A nanobody against an archaeal EAL domain protein

An arginine sits in a loop of this target, right beside a phenylalanine, offering a binder a positive charge and an oily ring in the same small patch. The target is an EAL domain-containing protein from Archaea, and the sequence used may be just one domain of it. The binder was a nanobody of 117 residues. Every structure and every effect on binding below is a computer's estimate, with nothing measured in a lab.

Target sequence: MSTYKVVFHLYEFKRSQIALSYIHNLFDDLGMDQVDFELVLNGSGVKLMKKESRFKSFLNNIAKRGVTFAVCANSLDDLGIEEEELLDFAEIVSAGVSELVKKQNQGWAYVKP

Starting nanobody: QVQLVESGGGLVQSGDSLRLSCTASGRGVKFFAMGWYRQAPGKRRELVADILVFGTKAYADSVKGRFTISRDNTKDTVYLQMNSLKPEDTAVYYCNALEENSENEYWGKGTQVTVSS

Backbone model:
Amino acid sequence: MSTYKVVFHLYEFKRSQIALSYIHNLFDDLGMDQVDFELVLNGSGVKLMKKESRFKSFLNNIAKRGVTFAVCANSLDDLGIEEEELLDFAEIVSAGVSELVKKQNQGWAYVKP
Amino acid sequence: QVQLVESGGGLVQSGDSLRLSCTASGRGVKFFAMGWYRQAPGKRRELVADILVFGTKAYADSVKGRFTISRDNTKDTVYLQMNSLKPEDTAVYYCNALEENSENEYWGKGTQVTVSS
């Protein structure tokens, strides 16, 4: 049973490496089995989830271990990115901001790297 | 600004090993995701090996088990150890640095690796 619930928010694609470093540090310190984790991506942050992502190996590994990735549909539309262009574990949500509100109302800690 | 200088390329026989080095000047390598790409004649440049800022490594399927990427932050140098080389590994190998917290990307000029059968 996890002890912590955390939602990370990636709004700017250029912040991707910082966000991934924080995720790495969090899991290294707390243990992945102690954390329910979701990454919510909107704005240009949705580019992280493209199939050609430089970080796809890291992302795939943590997805297999239970990390969820919520990708804002409105942001995909704004950038002209089709669902078929995304990594297969990406979960499209109608609005990233709504997903953040829902998780925080459920008691998840919010981190914006 | 960061300048990347590759070295260690050359002509070798199938089955030989080579070690490529990439030395960065300016900001040190610890602030970058560092990678090795290669481009064979008539082909697109492909990522061969990657080491992220926090140390996680990734490899192209074609080189897994044969190539190893490593980083020495004290020397601002990234290495690609290439074992069991095959003629298919013949290419120009490029060092790449992707700066943390930006989209700034830097490329070396490349070093030729030729593997004879």

Residues are numbered sequentially along each chain, without an antibody numbering scheme. In the starting model, the target's Arg54 formed a salt bridge with the binder's Asp50 and hydrogen bonds with its Asn96 and the backbone of its Ala33. The binder's CDR2 loop reached the target's Phe55 and nearby helices, while CDR3 ran along target residues from Phe13 to Ile18. A script chose the changes, all in the binder. Each design was built on and compared with the best so far, called the reference.

The first design made the change L52F in CDR2, where the leucine rested against the target's Phe55. Predicted affinity was about the same, and the reference stayed. The new ring met the same residue, apparently trading one hydrophobic contact for another.

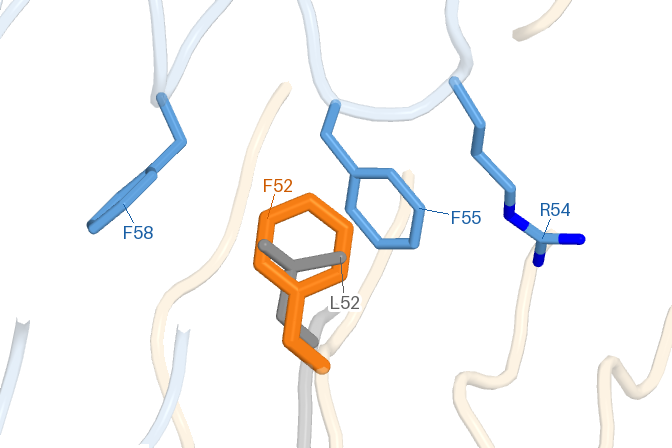
L52F beside the target's Arg54, Phe55 and Phe58, with the old side chain in gray, the new one in orange and target residues in blue. Only one of the repeated predictions is pictured each time, with dashes for its possible hydrogen bonds; some don't hold up in repeat predictions, and the text doesn't count them.

Next came F54L, A58S, E100M and E103D. In CDR2, Phe54 lay across the target's Leu20, Ser21, His24 and Phe58, and Ala58 grazed its Ser57. In CDR3, Glu100 touched the target's Ile18, and Glu103 its Phe13 and Lys14. This design was predicted to bind worse and was dropped. Ser58 and Met100 kept the old contacts, but Leu54 reached only Ser21, Asp103 held nothing steadily, and the binder's Glu99 lost a backbone hydrogen bond to the target's Gln17. The shorter reach at 54 and 103 may explain the result.

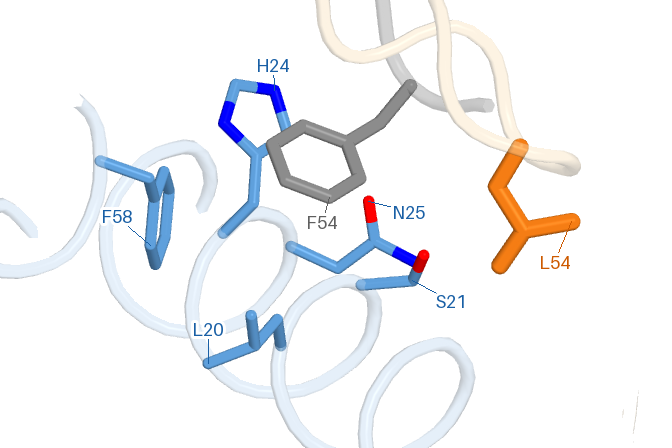
F54L with the target's Leu20, Ser21, His24 and Phe58.

A33D altered the CDR1 alanine whose backbone was hydrogen-bonded to the target's Arg54. Predicted binding was far weaker, and the model could not place the nanobody reliably. An acid near an arginine sounds attractive, but the original bond came from the backbone, and a larger, charged side chain may not have fitted.

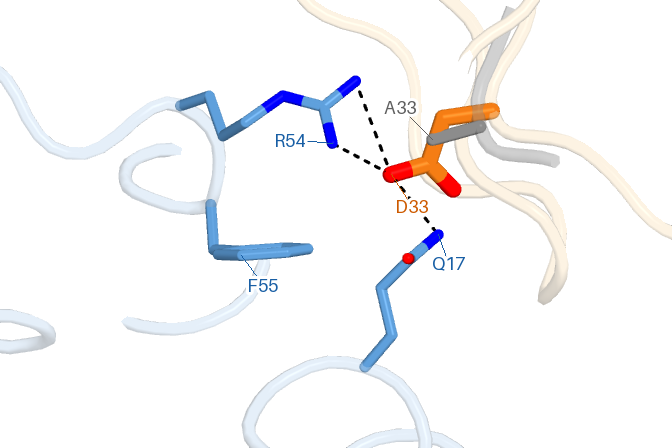
A33D near the target's Gln17, Arg54 and Phe55.

Another design combined G35N, D50R, L52F and L98S. The binder's Gly35 brushed the target's Arg54, Asp50 paired with it, and Leu52 touched Phe55. Leu98, in CDR3, leaned on both target residues and bonded to Gln17 through its backbone. The combination underperformed badly in silico, with no dependable binding mode. Facing one arginine with another probably caused repulsion, though the other changes could have contributed.

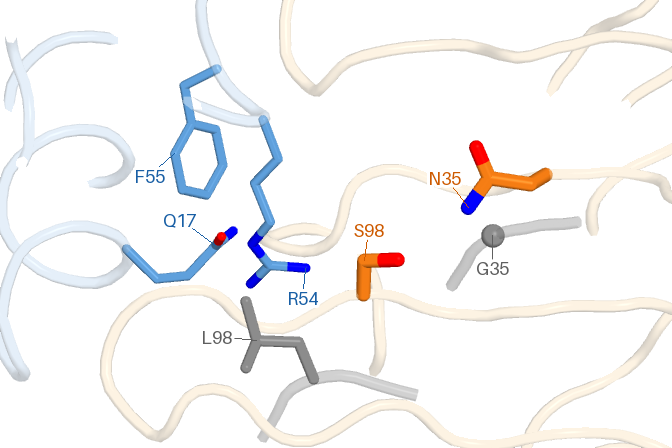
L98S and G35N with the target's Gln17, Arg54 and Phe55.

F54M, T56V, E100M and N101T were then made together. The binder's Phe54 covered the target's helical patch around Ser21, Thr56 only skimmed the target's Phe58, and Glu100 touched Ile18. Asn101 lay against the target's Arg15 and Ile18, with a hydrogen bond to the arginine. Predicted affinity increased, and this became the reference.

The nanobody had shifted on the target. Met54 now met Ser21 and Tyr22, Val56 settled against Ser21, His24 and Phe58, and Met100 spread over Phe13, Lys14, Gln17 and Phe55. Thr101 had no lasting partner. The binder's Ala33 gained contact with Gln17 and Phe55, and its Asp50 with Phe58, while the backbone bonds from Leu98 and Glu99 to Gln17 disappeared. Broader hydrophobic contact plausibly outweighed those losses, but no single change can take the credit.

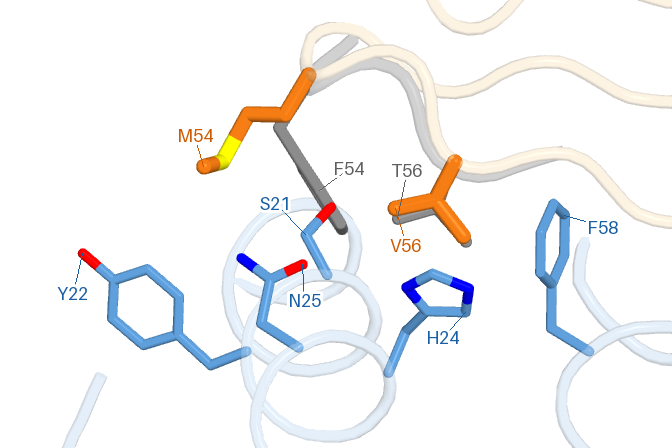
F54M and T56V with the target's Ser21, Tyr22, His24 and Phe58, the old binder laid onto the new pose.

In CDR1, F32Q replaced a phenylalanine that made only slight contact with the target's Gln17. The design was predicted to bind more tightly, so Gln32 was carried forward. It nestled against the target's Gln17 and Phe55, while the binder's Ala33 lost those contacts and Val53 lost a backbone bond to Gln17. A slim, flexible amide may suit this partly polar spot better than a rigid ring.

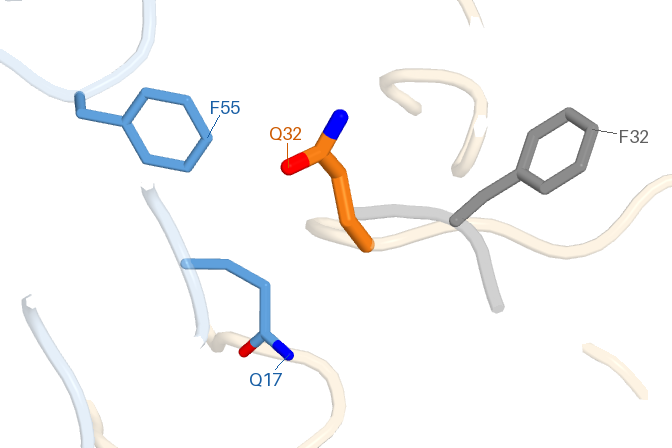
F32Q beside the target's Gln17 and Phe55.

The following design carried D50F, I51M, A58L and L98V. The binder's Asp50 paired with Arg54 and touched the target's Phe58, which Ile51 also grazed. Ala58 sat against the target's Ser57 and Phe58, and Leu98 against its Arg54 and Phe55. Predicted affinity decreased sharply, and no trustworthy complex emerged. Removing the salt bridge is one likely cause, and crowding by the larger side chains is another.

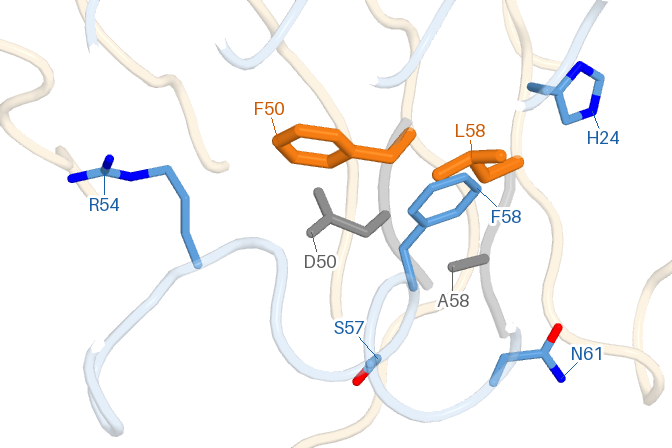
A58L and D50F among the target's His24, Arg54, Ser57, Phe58 and Asn61.

Q32F, D50G, L98P and E105I came next. The binder's Gln32 touched Gln17 and Phe55, Leu98 lay against Arg54 and Phe55, and both Asp50 and CDR3's Glu105 formed salt bridges with Arg54. The design was predicted to bind much more weakly, and its placement was uncertain. It stripped the target's arginine of its acidic partners and put a stiff proline in CDR3, either of which could have been costly.

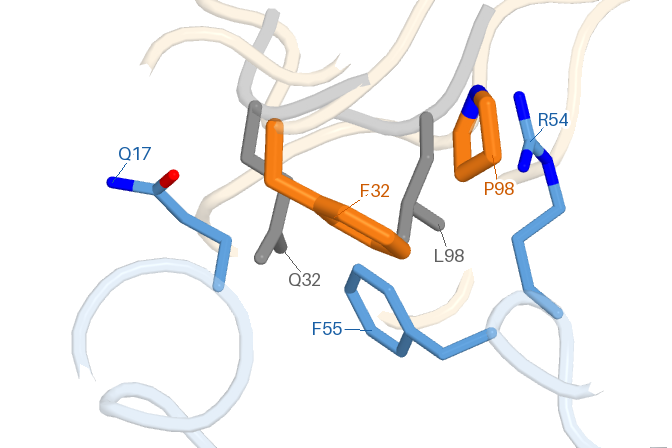
Q32F and L98P with the target's Gln17, Arg54 and Phe55, the variant laid onto the earlier design's pose.

L52F was then tried on the current reference, where Leu52 contacted the target's Gln17, Phe55 and Phe58. Predicted binding was far weaker, with no reliable pose. The same change had been neutral in the starting design. The shift had presumably enclosed this position, leaving too little room for a ring.

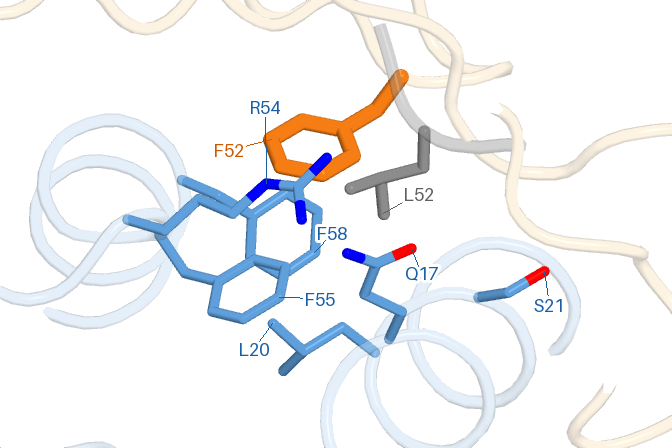
L52F among the target's Gln17, Leu20, Ser21, Phe55 and Phe58.

T101N restored the original asparagine in CDR3, replacing a threonine with no steady hold on the target. It underperformed by a wide margin in silico, and the model could not settle on a complex. The contacts do not explain this, although threonine might help shape the loop that presents Met100.

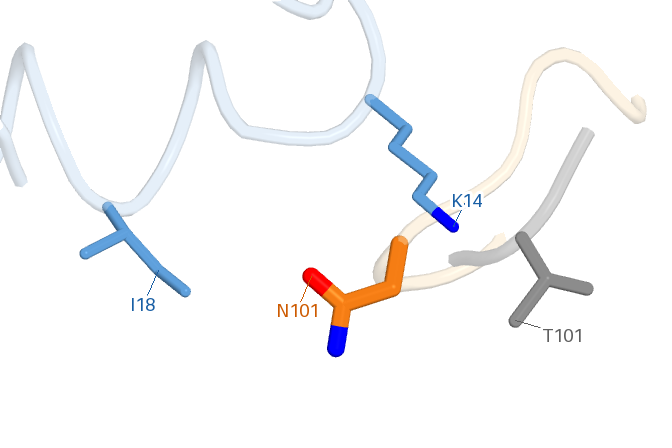
T101N near the target's Lys14 and Ile18.

That change appeared again in a design with Q32F, A58S, T101N and E103D. The binder's Gln32 touched Gln17 and Phe55, its Ala58 touched Ser57 and Phe58, and Thr101 was free. Glu103 lay against the target's Phe13 and formed a salt bridge with its Lys47. This design was predicted to bind far worse, and the reference stood.

The pose moved and recovered some starting features: Asn101 bonded to the target's Arg15, and the backbones of Ala33 and Leu98 to its Arg54 and Gln17, respectively. However, Phe32 had no steady contact, Ser58 hardly reached the target, and Asp103 lacked the bridge to Lys47. Other CDR2 contacts with Gln17, Tyr22 and Phe58 also went. The regained hydrogen bonds apparently did not make up for these losses.

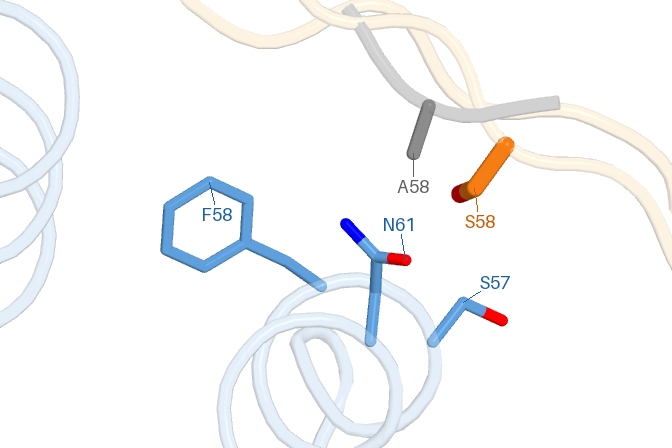
A58S with the target's Ser57, Phe58 and Asn61.

L98I swapped the leucine against the target's Arg54 and Phe55 for its isomer. Predicted affinity decreased steeply, and the binding mode became unclear. Isoleucine is similarly hydrophobic but branches right next to the backbone, so shape was probably the problem.

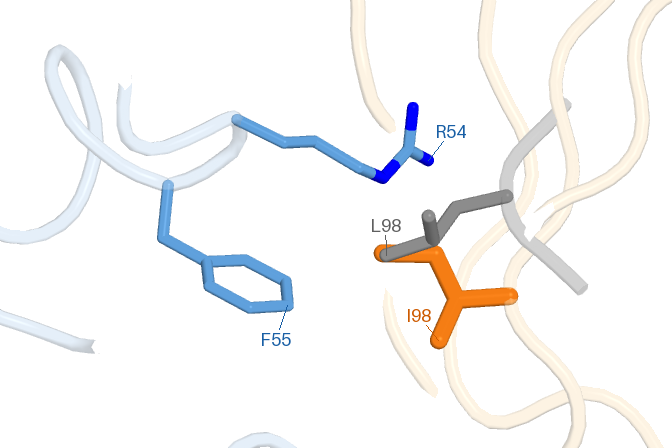
L98I beside the target's Arg54 and Phe55.

With G35F, a CDR1 glycine at the fringe of the target's Arg54 became phenylalanine. The design was predicted to bind far more weakly and found no convincing position. The space beside the glycine may be needed for the arginine or for the nanobody's own side chains.

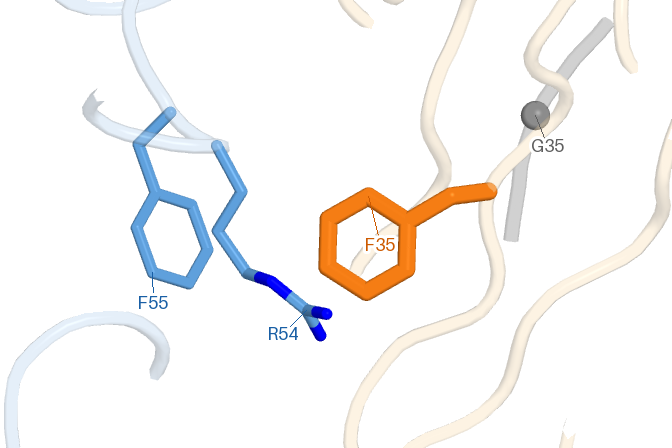
G35F near the target's Arg54 and Phe55.

L52N returned to the binder leucine lying among the target's Gln17, Phe55 and Phe58. Predicted binding was much weaker, without a credible pose. Asparagine is close to leucine in size, which suggests that a polar group was unwelcome between those rings.

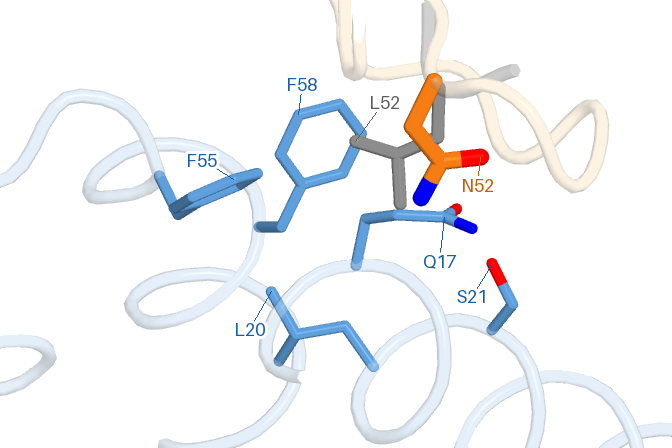
L52N among the target's Gln17, Phe55 and Phe58, the variant laid onto the earlier design's pose.

D50E lengthened the binder acid that paired with Arg54 and touched the target's Phe58. It underperformed severely in silico, leaving the complex uncertain. Since the charge was preserved, the extra carbon probably misplaced the carboxylate or crowded its neighbors.

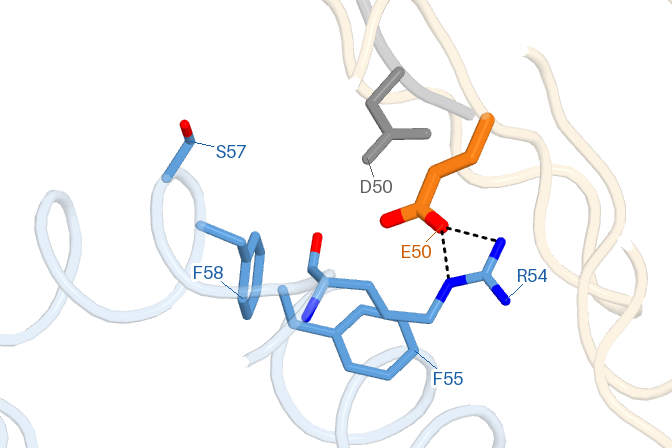
D50E with the target's Arg54, Phe55, Ser57 and Phe58.

A further design combined Q32L, L52M, V53T and E103Y. The binder's Gln32, Leu52 and Val53 all touched the target's Gln17, with Gln32 also reaching Phe55 and Leu52 both Phe55 and Phe58. Glu103 contacted Phe13 and Lys47. Predicted affinity decreased greatly, and the model gave no firm placement. Remodelling so much around Gln17 may have spoiled the fit, but the changes cannot be separated here.

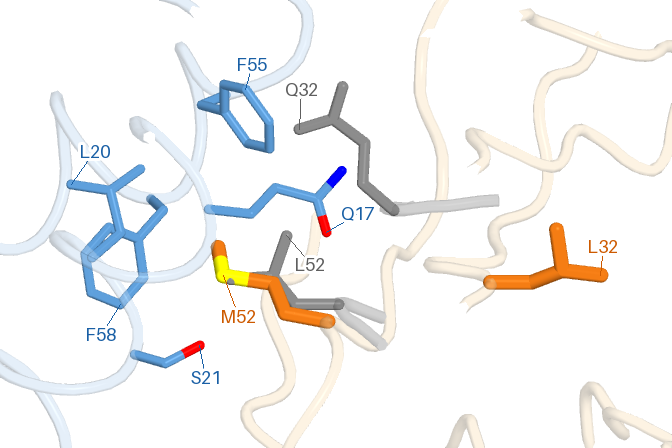
L52M and Q32L with the target's Gln17, Leu20, Ser21, Phe55 and Phe58.

I51V trimmed a CDR2 residue in marginal contact with the target's Phe58. Predicted binding was essentially unchanged, and the reference kept its isoleucine. Valine grazed the same ring, so the missing methyl group seems to have mattered little.

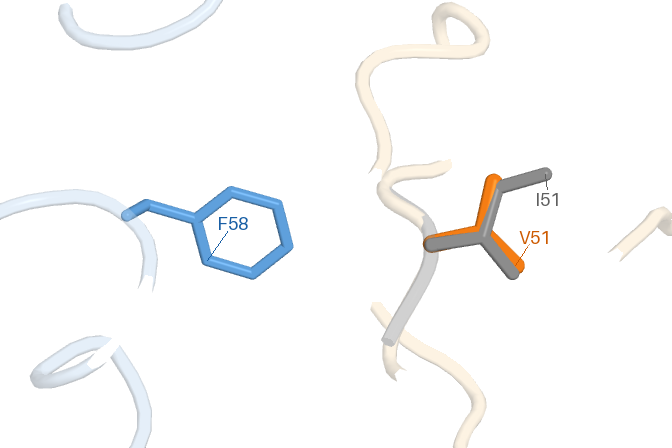
I51V near the target's Phe58.

L98F put an aromatic ring in place of the leucine against the target's Arg54 and Phe55. It outperformed the reference in silico and replaced it. Phe98 kept both partners. Elsewhere, the binder's Asp50 gained a hydrogen bond to Ser57, its Met54 a backbone bond to Gln17, and its framework Asp61 a salt bridge to Lys64, while Gln32 lost touch with Phe55. A flat ring can lie well against both an arginine and another ring, and unlike isoleucine it does not branch next to the backbone. That fit may have helped seat the whole nanobody.

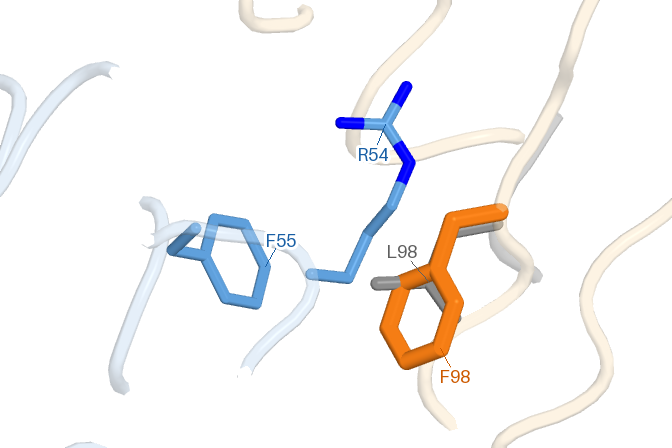
L98F beside the target's Arg54 and Phe55.

E103Y, this time alone, replaced the CDR3 glutamate that touched the target's Phe13 and paired with its Lys47. The design was predicted to bind worse and was not kept. Tyrosine retained the Phe13 contact but could not form the salt bridge, which likely accounts for the drop.

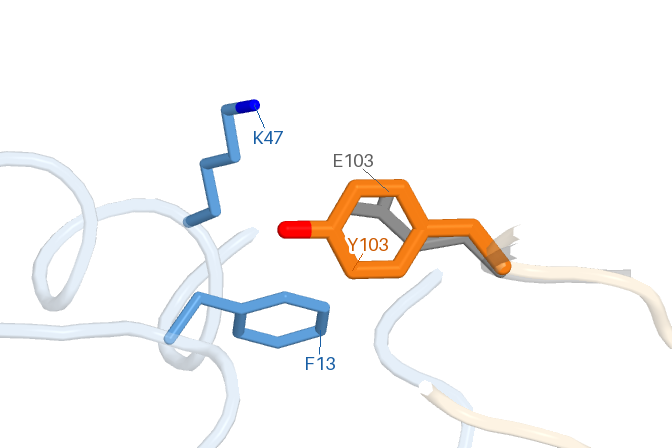
E103Y with the target's Phe13 and Lys47.

The best design overall carried F32Q, F54M, T56V, L98F, E100M and N101T. It was predicted to bind far better than the starting nanobody, and its interface was modelled with confidence.

Final nanobody: QVQLVESGGGLVQSGDSLRLSCTASGRGVKFQAMGWYRQAPGKRRELVADILVMGVKAYADSVKGRFTISRDNTKDTVYLQMNSLKPEDTAVYYCNAFEMTSENEYWGKGTQVTVSS

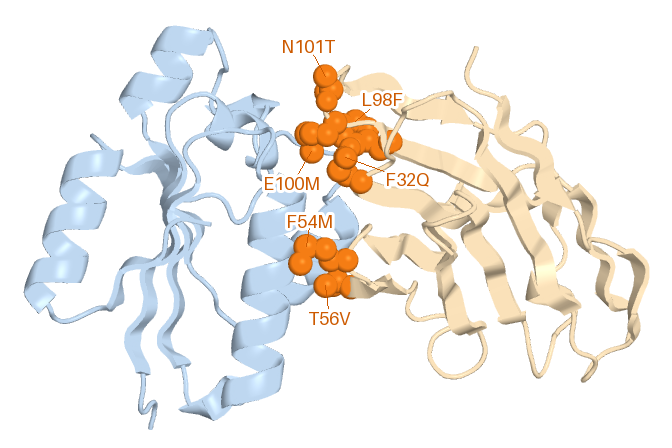
The whole final complex, with the target in pale blue, the binder in pale orange and the side chains that differ from the start as orange spheres.

For this target, the predictions favor surrounding Arg54 with complementary partners: aspartate at binder position 50, glutamate at 105, asparagine at 96 and phenylalanine at 98, which also covers Phe55. They favor leucine at 52 among the target's Gln17, Phe55 and Phe58, and glutamine at 32 against Gln17. Met54, Val56 and Met100 in the binder spread nonpolar surface over the neighboring helix and loop, though their benefit appeared only as a group with Thr101. Toward the edges, the binder's Glu103 and Asp61 meet the target's Lys47 and Lys64.

The predictions argue against an acid at binder position 33, bulk at 35, a longer acid at 50, isoleucine at 98 and loss of the charge at 103. In the shifted pose they also disfavor a ring or an amide at 52, and asparagine in place of Thr101, even though that threonine has no steady contact. Near the target's arginine and its neighboring rings, exact shape appears to count as much as charge or hydrophobicity.